Interviewer: A strand tyrosine in the thiol-disulfide oxidoreductase ResA, from Pseudomonadota, lies beside a largely hydrophobic surface. How does our 77-residue minibinder meet it?

The target is MLLNTPVCDFGWKAPDFALKDPDGNSFTMSECIGEKGLLLAFVCNHCPYVQAIGDRLAANTSLLISEGFGVLAVMSNDYHSVPADAPRKMKDFSQLYDFEFPYLVDENQTVGKRYGAVCTPDFFGLNSKGELQYRGR

The starting binder is EEEEEEEEEEEEEEIEEMLRRAGIKESNAWFYIIAVLILLPPGGAEALEEAIAENARDREYAKAYIRLFRYILRRLR

Computed backbone of the complex, before any changes:
């Protein structure tokens, strides 16, 4: 499978947001940006593509964190319609793979819509200023 | 342990310099490689190396990307 060249939307300032993890801890995106930038991933528990990459997601994001990047994941599905994506299931999923990053609930899908995240997985790479440098899915 | 950390810091500095000389933004290169490594099925890393070599603007660009790619692979085991 050939990979697409990343789309660079230079100058796009990623909209800030604050969301909670399944335990109710609040995270503001701009405060999670690391010295080298932030990887923002839109994922969900029930997605077979996300399930297939779980170990690689955990290993690669752990390396990014050690290198001075921040990492956040956002679940933007309506979990009232898709119970497999409910916050308790998100916590189980994160524990299964030992994710080292916050995995946040986009309760009203507002963040997902603003970012144009229409499928999972969907990755956004931001520089230290919060500007889009990489987009891939 | 201290010598291993010093060697990694030196290698990272060398890679950063190679990227800068090639006109490659470091964060872009990291995001590209990491995202591809997450998304590729097993055995896809070899295909990524070939794709970098075939699509690079020039040899310096290709060398810098491949150097970072191989560094990341060693760190991941």
């Amino acid at each position: 499978m050939l990979l697409n060249t990343p789309v660079c939307d230079f100058g796009w300032k990623a909209p800030d947001f604050a969301l909670k993890d399944p335990d109710g801890n609040s995270f503001t995106m701009s405060e999670c940006i690391g010295e080298k930038g932030l990887l923002l991933a839109f994922v969900c528990n029930h997605c077979p593509y996300v399930q297939a990459i779980g170990d690689r997601l955990a290993a690669n994001t752990s390396l990014l964190i050690s290198e001075g990047f921040g990492v956040l994941a956002v679940m933007s599905n309506d979990y009232h319609s898709v119970p497999a994506d409910a916050p308790r299931k998100m916590k189980d999923f994160s524990q299964l793979y030992d994710f080292e990053f916050p995995y946040l609930v986009d309760e009203n899908q507002t963040v997902g819509k603003r970012y144009g995240a229409v499928c999972t997985p969907d990755f956004f790479g931001l520089n230290s200023k919060g500007e889009l440098q990489y987009r891939g899915r | 342990e201290e010598e291993e950390e010093e060697e990694e810091e030196e290698e990272e500095e060398e890679i950063e310099e190679m990227l800068r000389r090639a006109g490659i933004k470091e964060s872009n290169a990291w995001f590209y490689i990491i995202a591809v490594l997450i998304l590729l099925p097993p055995g896809g890393a070899e295909a990524l190396e070939e794709a970098i070599a075939e699509n690079a603007r020039d040899r310096e660009y290709a060398k810098a990307y491949i150097r970072l790619f191989r560094y990341i692979l060693r760190r991941l085991r």

Designer: The binder's helix 2 lies against that tyrosine, Tyr134, and the neighbouring strands and helical surface, while its helix 4 covers target Leu63. Every structure and binding change here is a computational prediction, not an observation. Swaps are made in the parent, the best binder so far, and the partners they touch belong to the target.

Interviewer: Take p.Phe31Leu, p.Ile38Val and p.Leu39Tyr in helix 2. Phe31 nestles among Leu38, Leu39, Phe69, Gly125, Leu126 and Tyr134 of the target. Binder Ile38 touches Ile53, Leu57 and Asn60, and shares Phe123 with binder Leu39. Is this predicted to be an improvement?

Designer: No, a large step backward, with no reliable pose. Shrinking two hydrophobic side chains while enlarging another may spoil the fit.

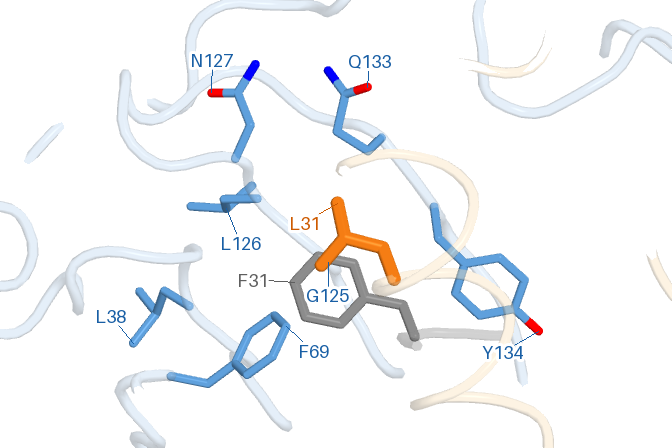
The p.Phe31Leu swap, old side chain gray and new orange, with target residues including Phe69 and Tyr134 in blue. The close-ups each come from a single predicted structure, whose polar contacts are dashed; a bond that most other predictions lack is treated as absent in the text.

Interviewer: Glu16 in helix 1 pairs with Lys36, and Ile34 in helix 2 touches Asn60 and Leu64. Would you keep or drop p.Glu16Lys with p.Ile34Val?

Designer: Either way; predicted binding hardly shifts, so the parent stays. Valine retains both contacts, while Lys16 finds no lasting partner, suggesting that salt bridge is dispensable.

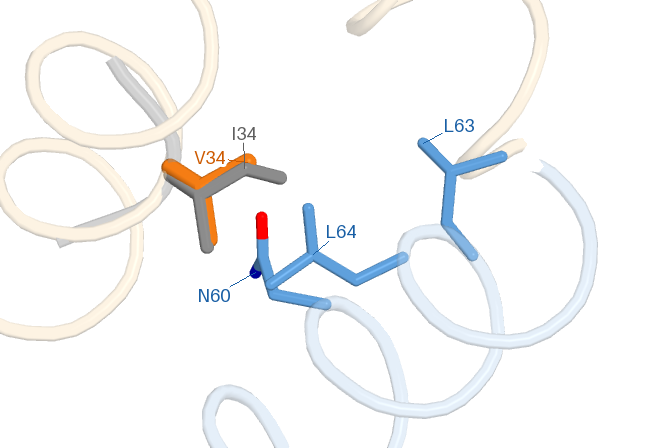
The p.Ile34Val swap beside target Asn60, Leu63 and Leu64.

Interviewer: In helix 4, Ile72 and Leu76 rest on Leu63, with Leu76 also reaching Ala59 and Asn60. Do p.Ile72Phe and p.Leu76Phe reduce affinity?

Designer: Yes, predicted affinity falls sharply, and the placement becomes uncertain. Two rigid rings may be too bulky against this helix.

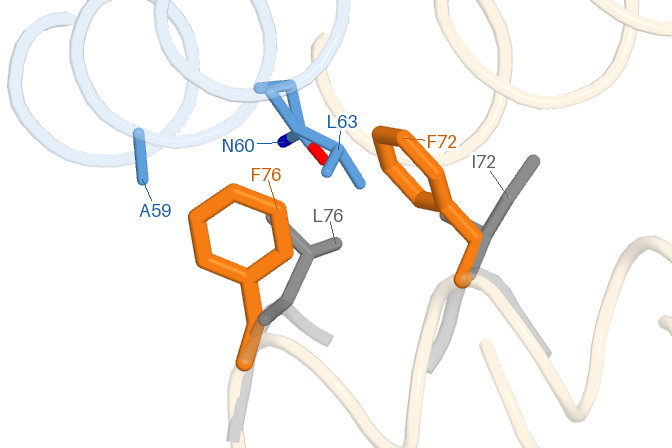
The p.Ile72Phe and p.Leu76Phe swaps near target Ala59, Asn60 and Leu63.

Interviewer: Consider p.Lys25Ser, p.Asn28Thr and p.Trp30Met. Loop residue Lys25 grazes Gln133; in helix 2, Asn28 leans on Gln133 and Trp30 spans Leu63, Leu64, Glu67 and Phe69. Is an improvement expected?

Designer: No, a major setback, without a dependable pose. Losing tryptophan's broad ring is a plausible cause, though it isn't isolated.

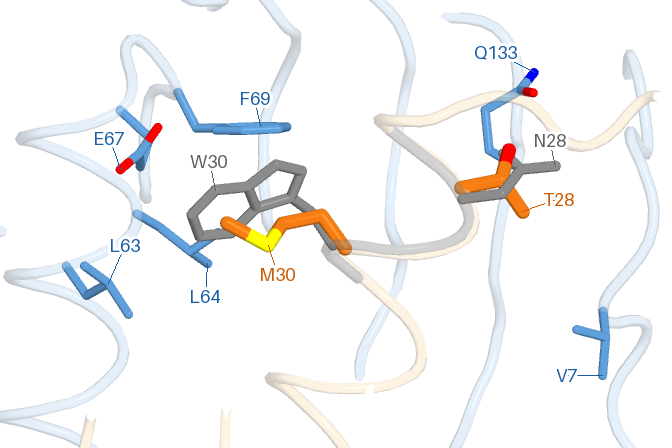
The p.Trp30Met and p.Asn28Thr swaps with target Leu63, Phe69 and Gln133.

Interviewer: In helix 2, Glu26 forms a salt bridge with Lys36, and Phe31 occupies the pocket by Phe69. Keep or drop p.Glu26Tyr with p.Phe31Lys?

Designer: Drop it; modelled binding suffers badly. No convincing pose emerges, but burying lysine's charge among hydrophobic residues is probably costly.

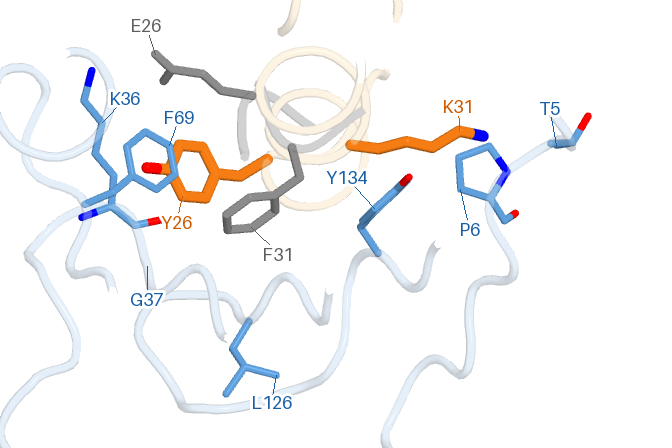
The p.Phe31Lys and p.Glu26Tyr variant laid onto the parent's pose, near target Lys36, Phe69 and Tyr134.

Interviewer: Glu12 in helix 1 sits near the similarly charged Glu67, and Ile72 touches Leu63. Do p.Glu12Arg and p.Ile72Trp weaken binding?

Designer: Yes, computed affinity decreases. Arg12 pairs with Glu67 but approaches positive Lys36. Trp72 hydrogen-bonds to Asn60 and covers Leu63, Leu64 and Glu67, while binder Trp30 loses both leucines. The tryptophans seem to compete for one surface.

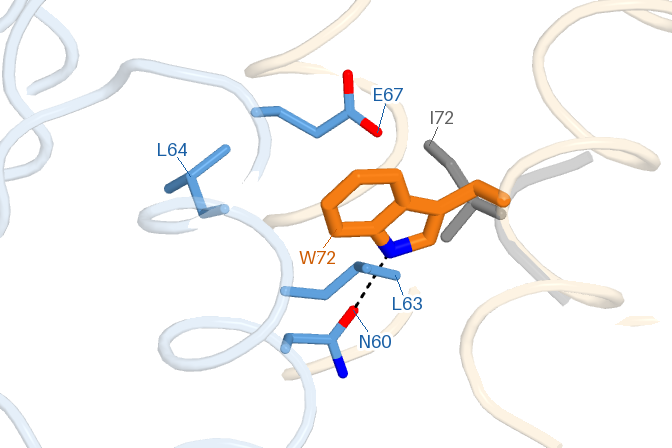
The p.Ile72Trp swap with target Asn60, Leu63, Leu64 and Glu67.

Interviewer: Now p.Phe31Tyr, in the pocket, with p.Arg75Ala in helix 4. Arg75 touches Leu63, hydrogen-bonds to Ser66 and pairs with Glu67. Is that predicted to beat the parent?

Designer: No, it falls far behind and has no trustworthy pose. Burying a hydroxyl, removing arginine's polar contacts, or both could be responsible.

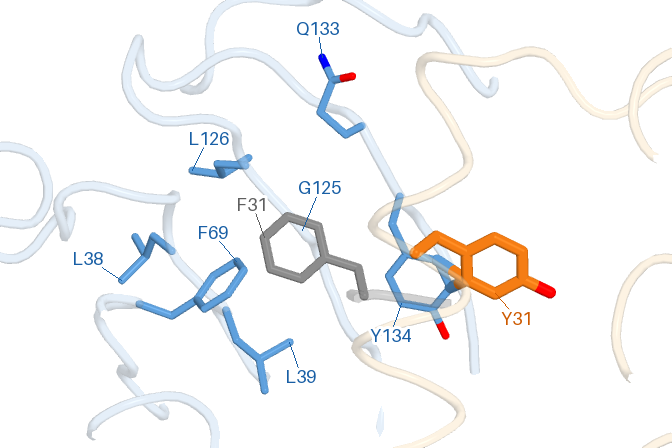
The p.Phe31Tyr swap among target Leu38, Phe69, Leu126 and Tyr134.

Interviewer: The backbone of Leu37, in helix 2, hydrogen-bonds to Arg56. Would you keep p.Leu37Ile with p.Arg75Ile, at the Ser66 and Glu67 contact?

Designer: Drop it; predicted binding suffers greatly, and the pose is unresolved. Isoleucine cannot replace arginine's polar bonds, and its branching near the backbone may strain either helix.

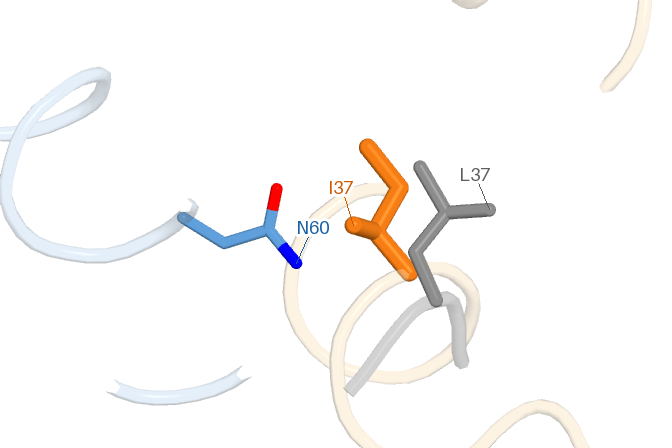
The p.Leu37Ile swap beside target Asn60.

Interviewer: Glu12 neighbours Glu67, Ile34 meets Asn60 and Leu64, and Ile38 sits by Ile53, Leu57 and Phe123. Do p.Glu12Gln, p.Ile34Arg and p.Ile38Ala reduce affinity?

Designer: Yes, modelled affinity drops steeply. The binder sits differently, with Gln12 brushing Lys36, Arg34 against Tyr134 and Ala38 lacking a stable partner. The isoleucines probably help seat helix 2.

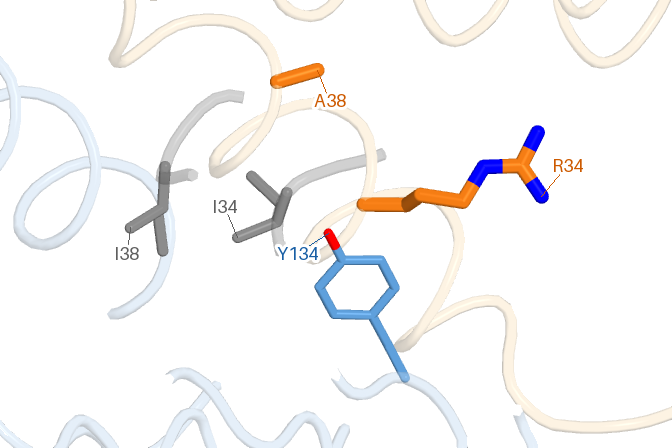
The p.Ile38Ala and p.Ile34Arg swaps with target Tyr134, the parent laid onto the variant's pose.

Interviewer: Trp30 covers the Leu63 patch, and Tyr32, also in helix 2, touches Pro6 and Tyr134. Are p.Trp30His and p.Tyr32Trp a predicted improvement?

Designer: No, a long step backward, with no clear placement. Histidine may be too small and polar for that patch, or the new tryptophan may crowd its neighbours.

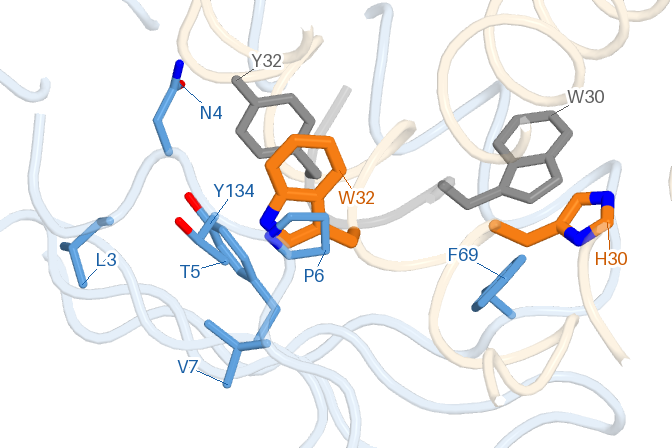
The p.Tyr32Trp and p.Trp30His swaps near target Pro6, Phe69 and Tyr134.

Interviewer: Along helix 2, Ala35 touches Tyr134 and binder Leu39 touches Phe123. Keep or drop p.Ala35His with p.Leu39Met?

Designer: Keep it; predicted binding improves, making this the parent. His35 lies against Phe123, Tyr134 and Gly136, hydrogen-bonding to Tyr134 and the Arg137 backbone. Flexible Met39 reaches Ile53 and Pro121 as well as Phe123. Together they seem to fill spare room, outweighing binder Leu37's lost bond to Arg56.

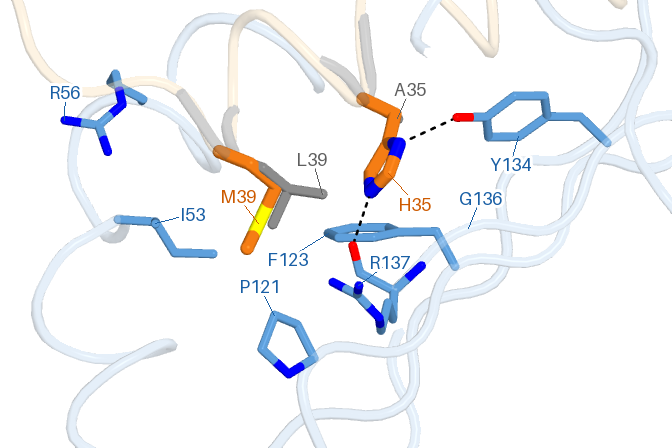
The p.Leu39Met and p.Ala35His swaps with target Ile53, Pro121, Phe123, Tyr134 and Arg137.

Interviewer: Loop residue Leu40 bonds to Arg56 through its backbone, and Ala51 in helix 3 skims Leu2. Do p.Leu40Lys and p.Ala51Val lower affinity?

Designer: No, computed affinity seems steady, and the parent stays. Lys40 only brushes Arg56, and Val51 grazes Leu3. Binder Leu37 regains its Arg56 bond, perhaps compensating.

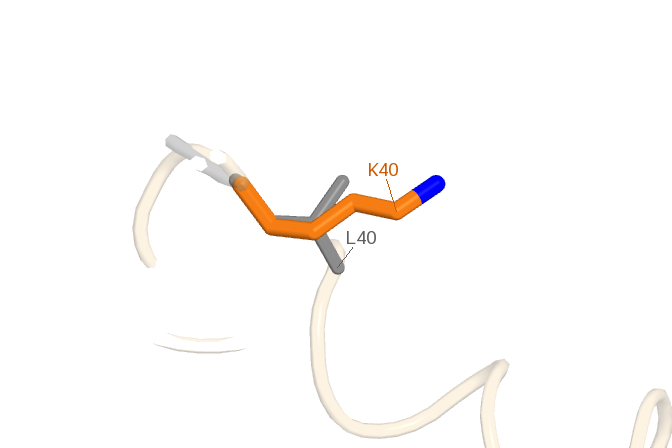
The p.Leu40Lys swap, with no target residue close enough to draw.

Interviewer: Met39 meets Ile53, Pro121 and Phe123; in helix 4, Tyr65 skims Leu3 and Ile72 touches Leu63. Are p.Met39Lys, p.Tyr65Pro and p.Ile72Glu expected to improve things?

Designer: No, they do far worse. Lys39 bonds to the Arg137 backbone, but Pro65 and Glu72 have no settled partners. The binder shifts, parting its Glu26 from Lys36 and its Trp30 from Leu63. Charges probably suit these hydrophobic patches poorly, and proline may disrupt the helix.

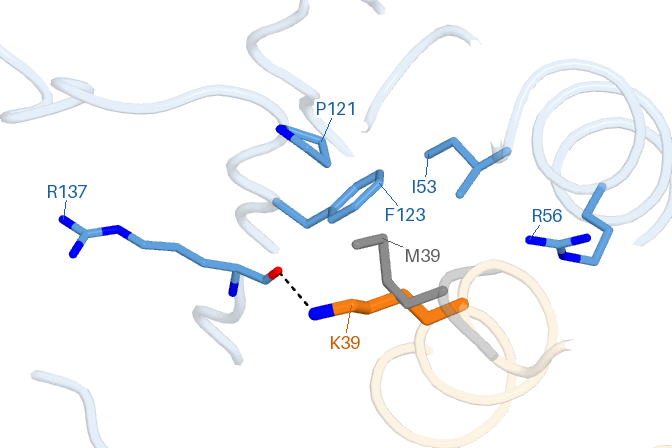
The p.Met39Lys swap near target Ile53, Phe123 and Arg137.

Interviewer: Glu12 faces Glu67; in helix 3, Ala51 grazes Leu2, and Asn55 grazes Met1 and Leu3. Would you keep p.Glu12Arg, p.Ala51Ile and p.Asn55Glu?

Designer: Either way; predicted binding is similar, so they aren't carried forward. Arg12 and binder Tyr71 bond to Glu67, possibly offset by repulsion between Arg12 and target Lys36. Ile51 makes no lasting contact, and Glu55 stays peripheral.

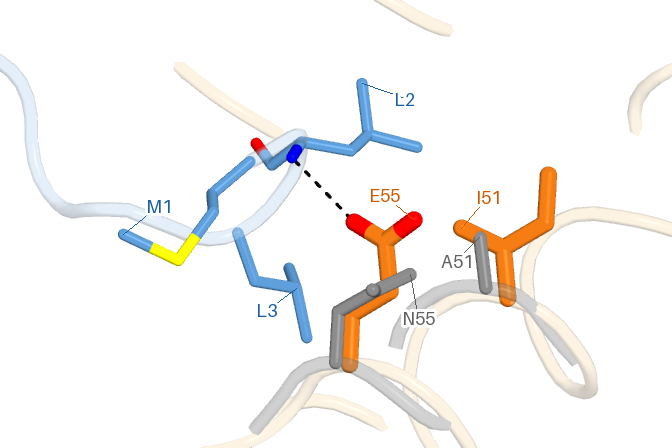
The p.Asn55Glu and p.Ala51Ile swaps by target Met1, Leu2 and Leu3.

Interviewer: Glu13 in helix 1 has no regular partner, Asn28 now hydrogen-bonds to the Gln133 backbone, and Ala51 skims Leu2. Do p.Glu13Arg, p.Asn28Arg and p.Ala51Ile reduce affinity?

Designer: No, predicted affinity increases, and this becomes the parent. Arg28 keeps the backbone bond and lays its long side chain against Phe10. Arg13 remains unpartnered, Ile51 just reaches Leu2, and binder Ile52 loses Leu3. Arg28 is the likeliest contributor, though no variant isolates it.

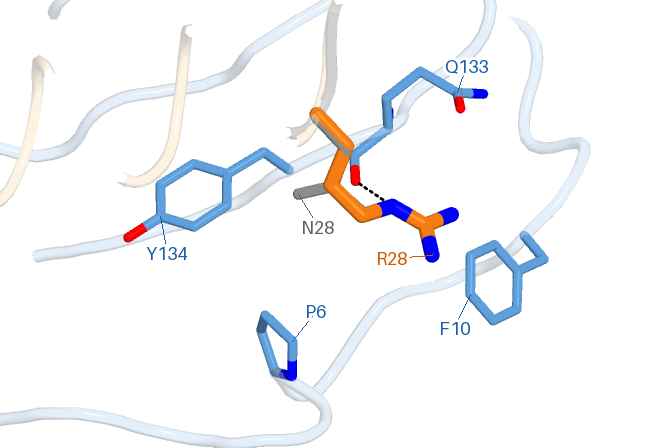
The p.Asn28Arg swap with target Pro6, Phe10, Gln133 and Tyr134.

Interviewer: Glu12 still faces Glu67, Ser27 in helix 2 lightly touches Lys36, Phe69, Asn127 and Gln133, and loop residue Asp58 has no stable contact. Are p.Glu12Arg, p.Ser27Ala and p.Asp58Ser a predicted improvement?

Designer: No, roughly equal, so the parent stands. Ala27 brushes Lys36 and Phe69, and Ser58 stays free. Arg12 and binder Tyr71 bond to Glu67, and binder Ile52 recovers Leu3. The contacts don't explain why nothing is gained.

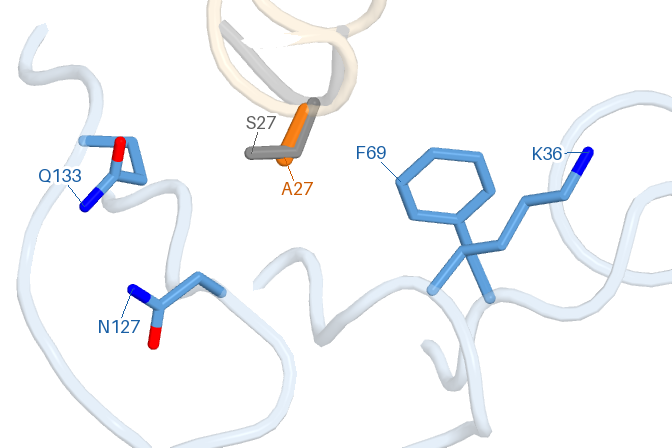
The p.Ser27Ala swap near target Lys36, Phe69, Asn127 and Gln133.

Interviewer: Which design is best overall?

Designer: The one carrying p.Glu13Arg, p.Asn28Arg, p.Ala35His, p.Leu39Met and p.Ala51Ile, predicted to bind far better than the start.

Its sequence is EEEEEEEEEEEEREIEEMLRRAGIKESRAWFYIIHVLIMLPPGGAEALEEIIAENARDREYAKAYIRLFRYILRRLR

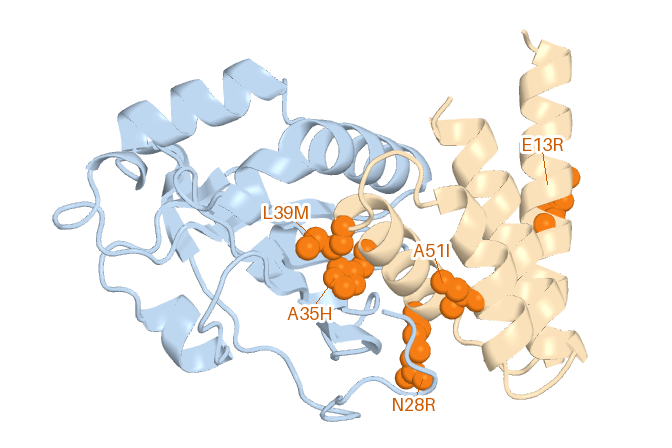
The whole final complex, target pale blue and binder pale orange, with side chains that differ from the start as orange spheres.

Interviewer: What does this target want from a binder?

Designer: The predictions favor a hydrophobic face on helix 2, with aromatic Trp30 and Phe31, aliphatic Ile38, and isoleucine or valine at 34. Around it they favor side chains that reach further: His35 and Arg28, which combine packing with hydrogen bonds to the target backbone, and flexible Met39. On helix 4 they favor aliphatic Ile72 and Leu76 against target Leu63, with Arg75 engaging target Ser66 and Glu67.

They disfavor variants with charges at binder positions 31, 34, 39 or 72, large rings at 72 and 76, or smaller residues at 30, 31, 38 and 75, although those swaps all come in combinations. Rearranging peripheral salt bridges appears to matter much less than preserving the hydrophobic fit.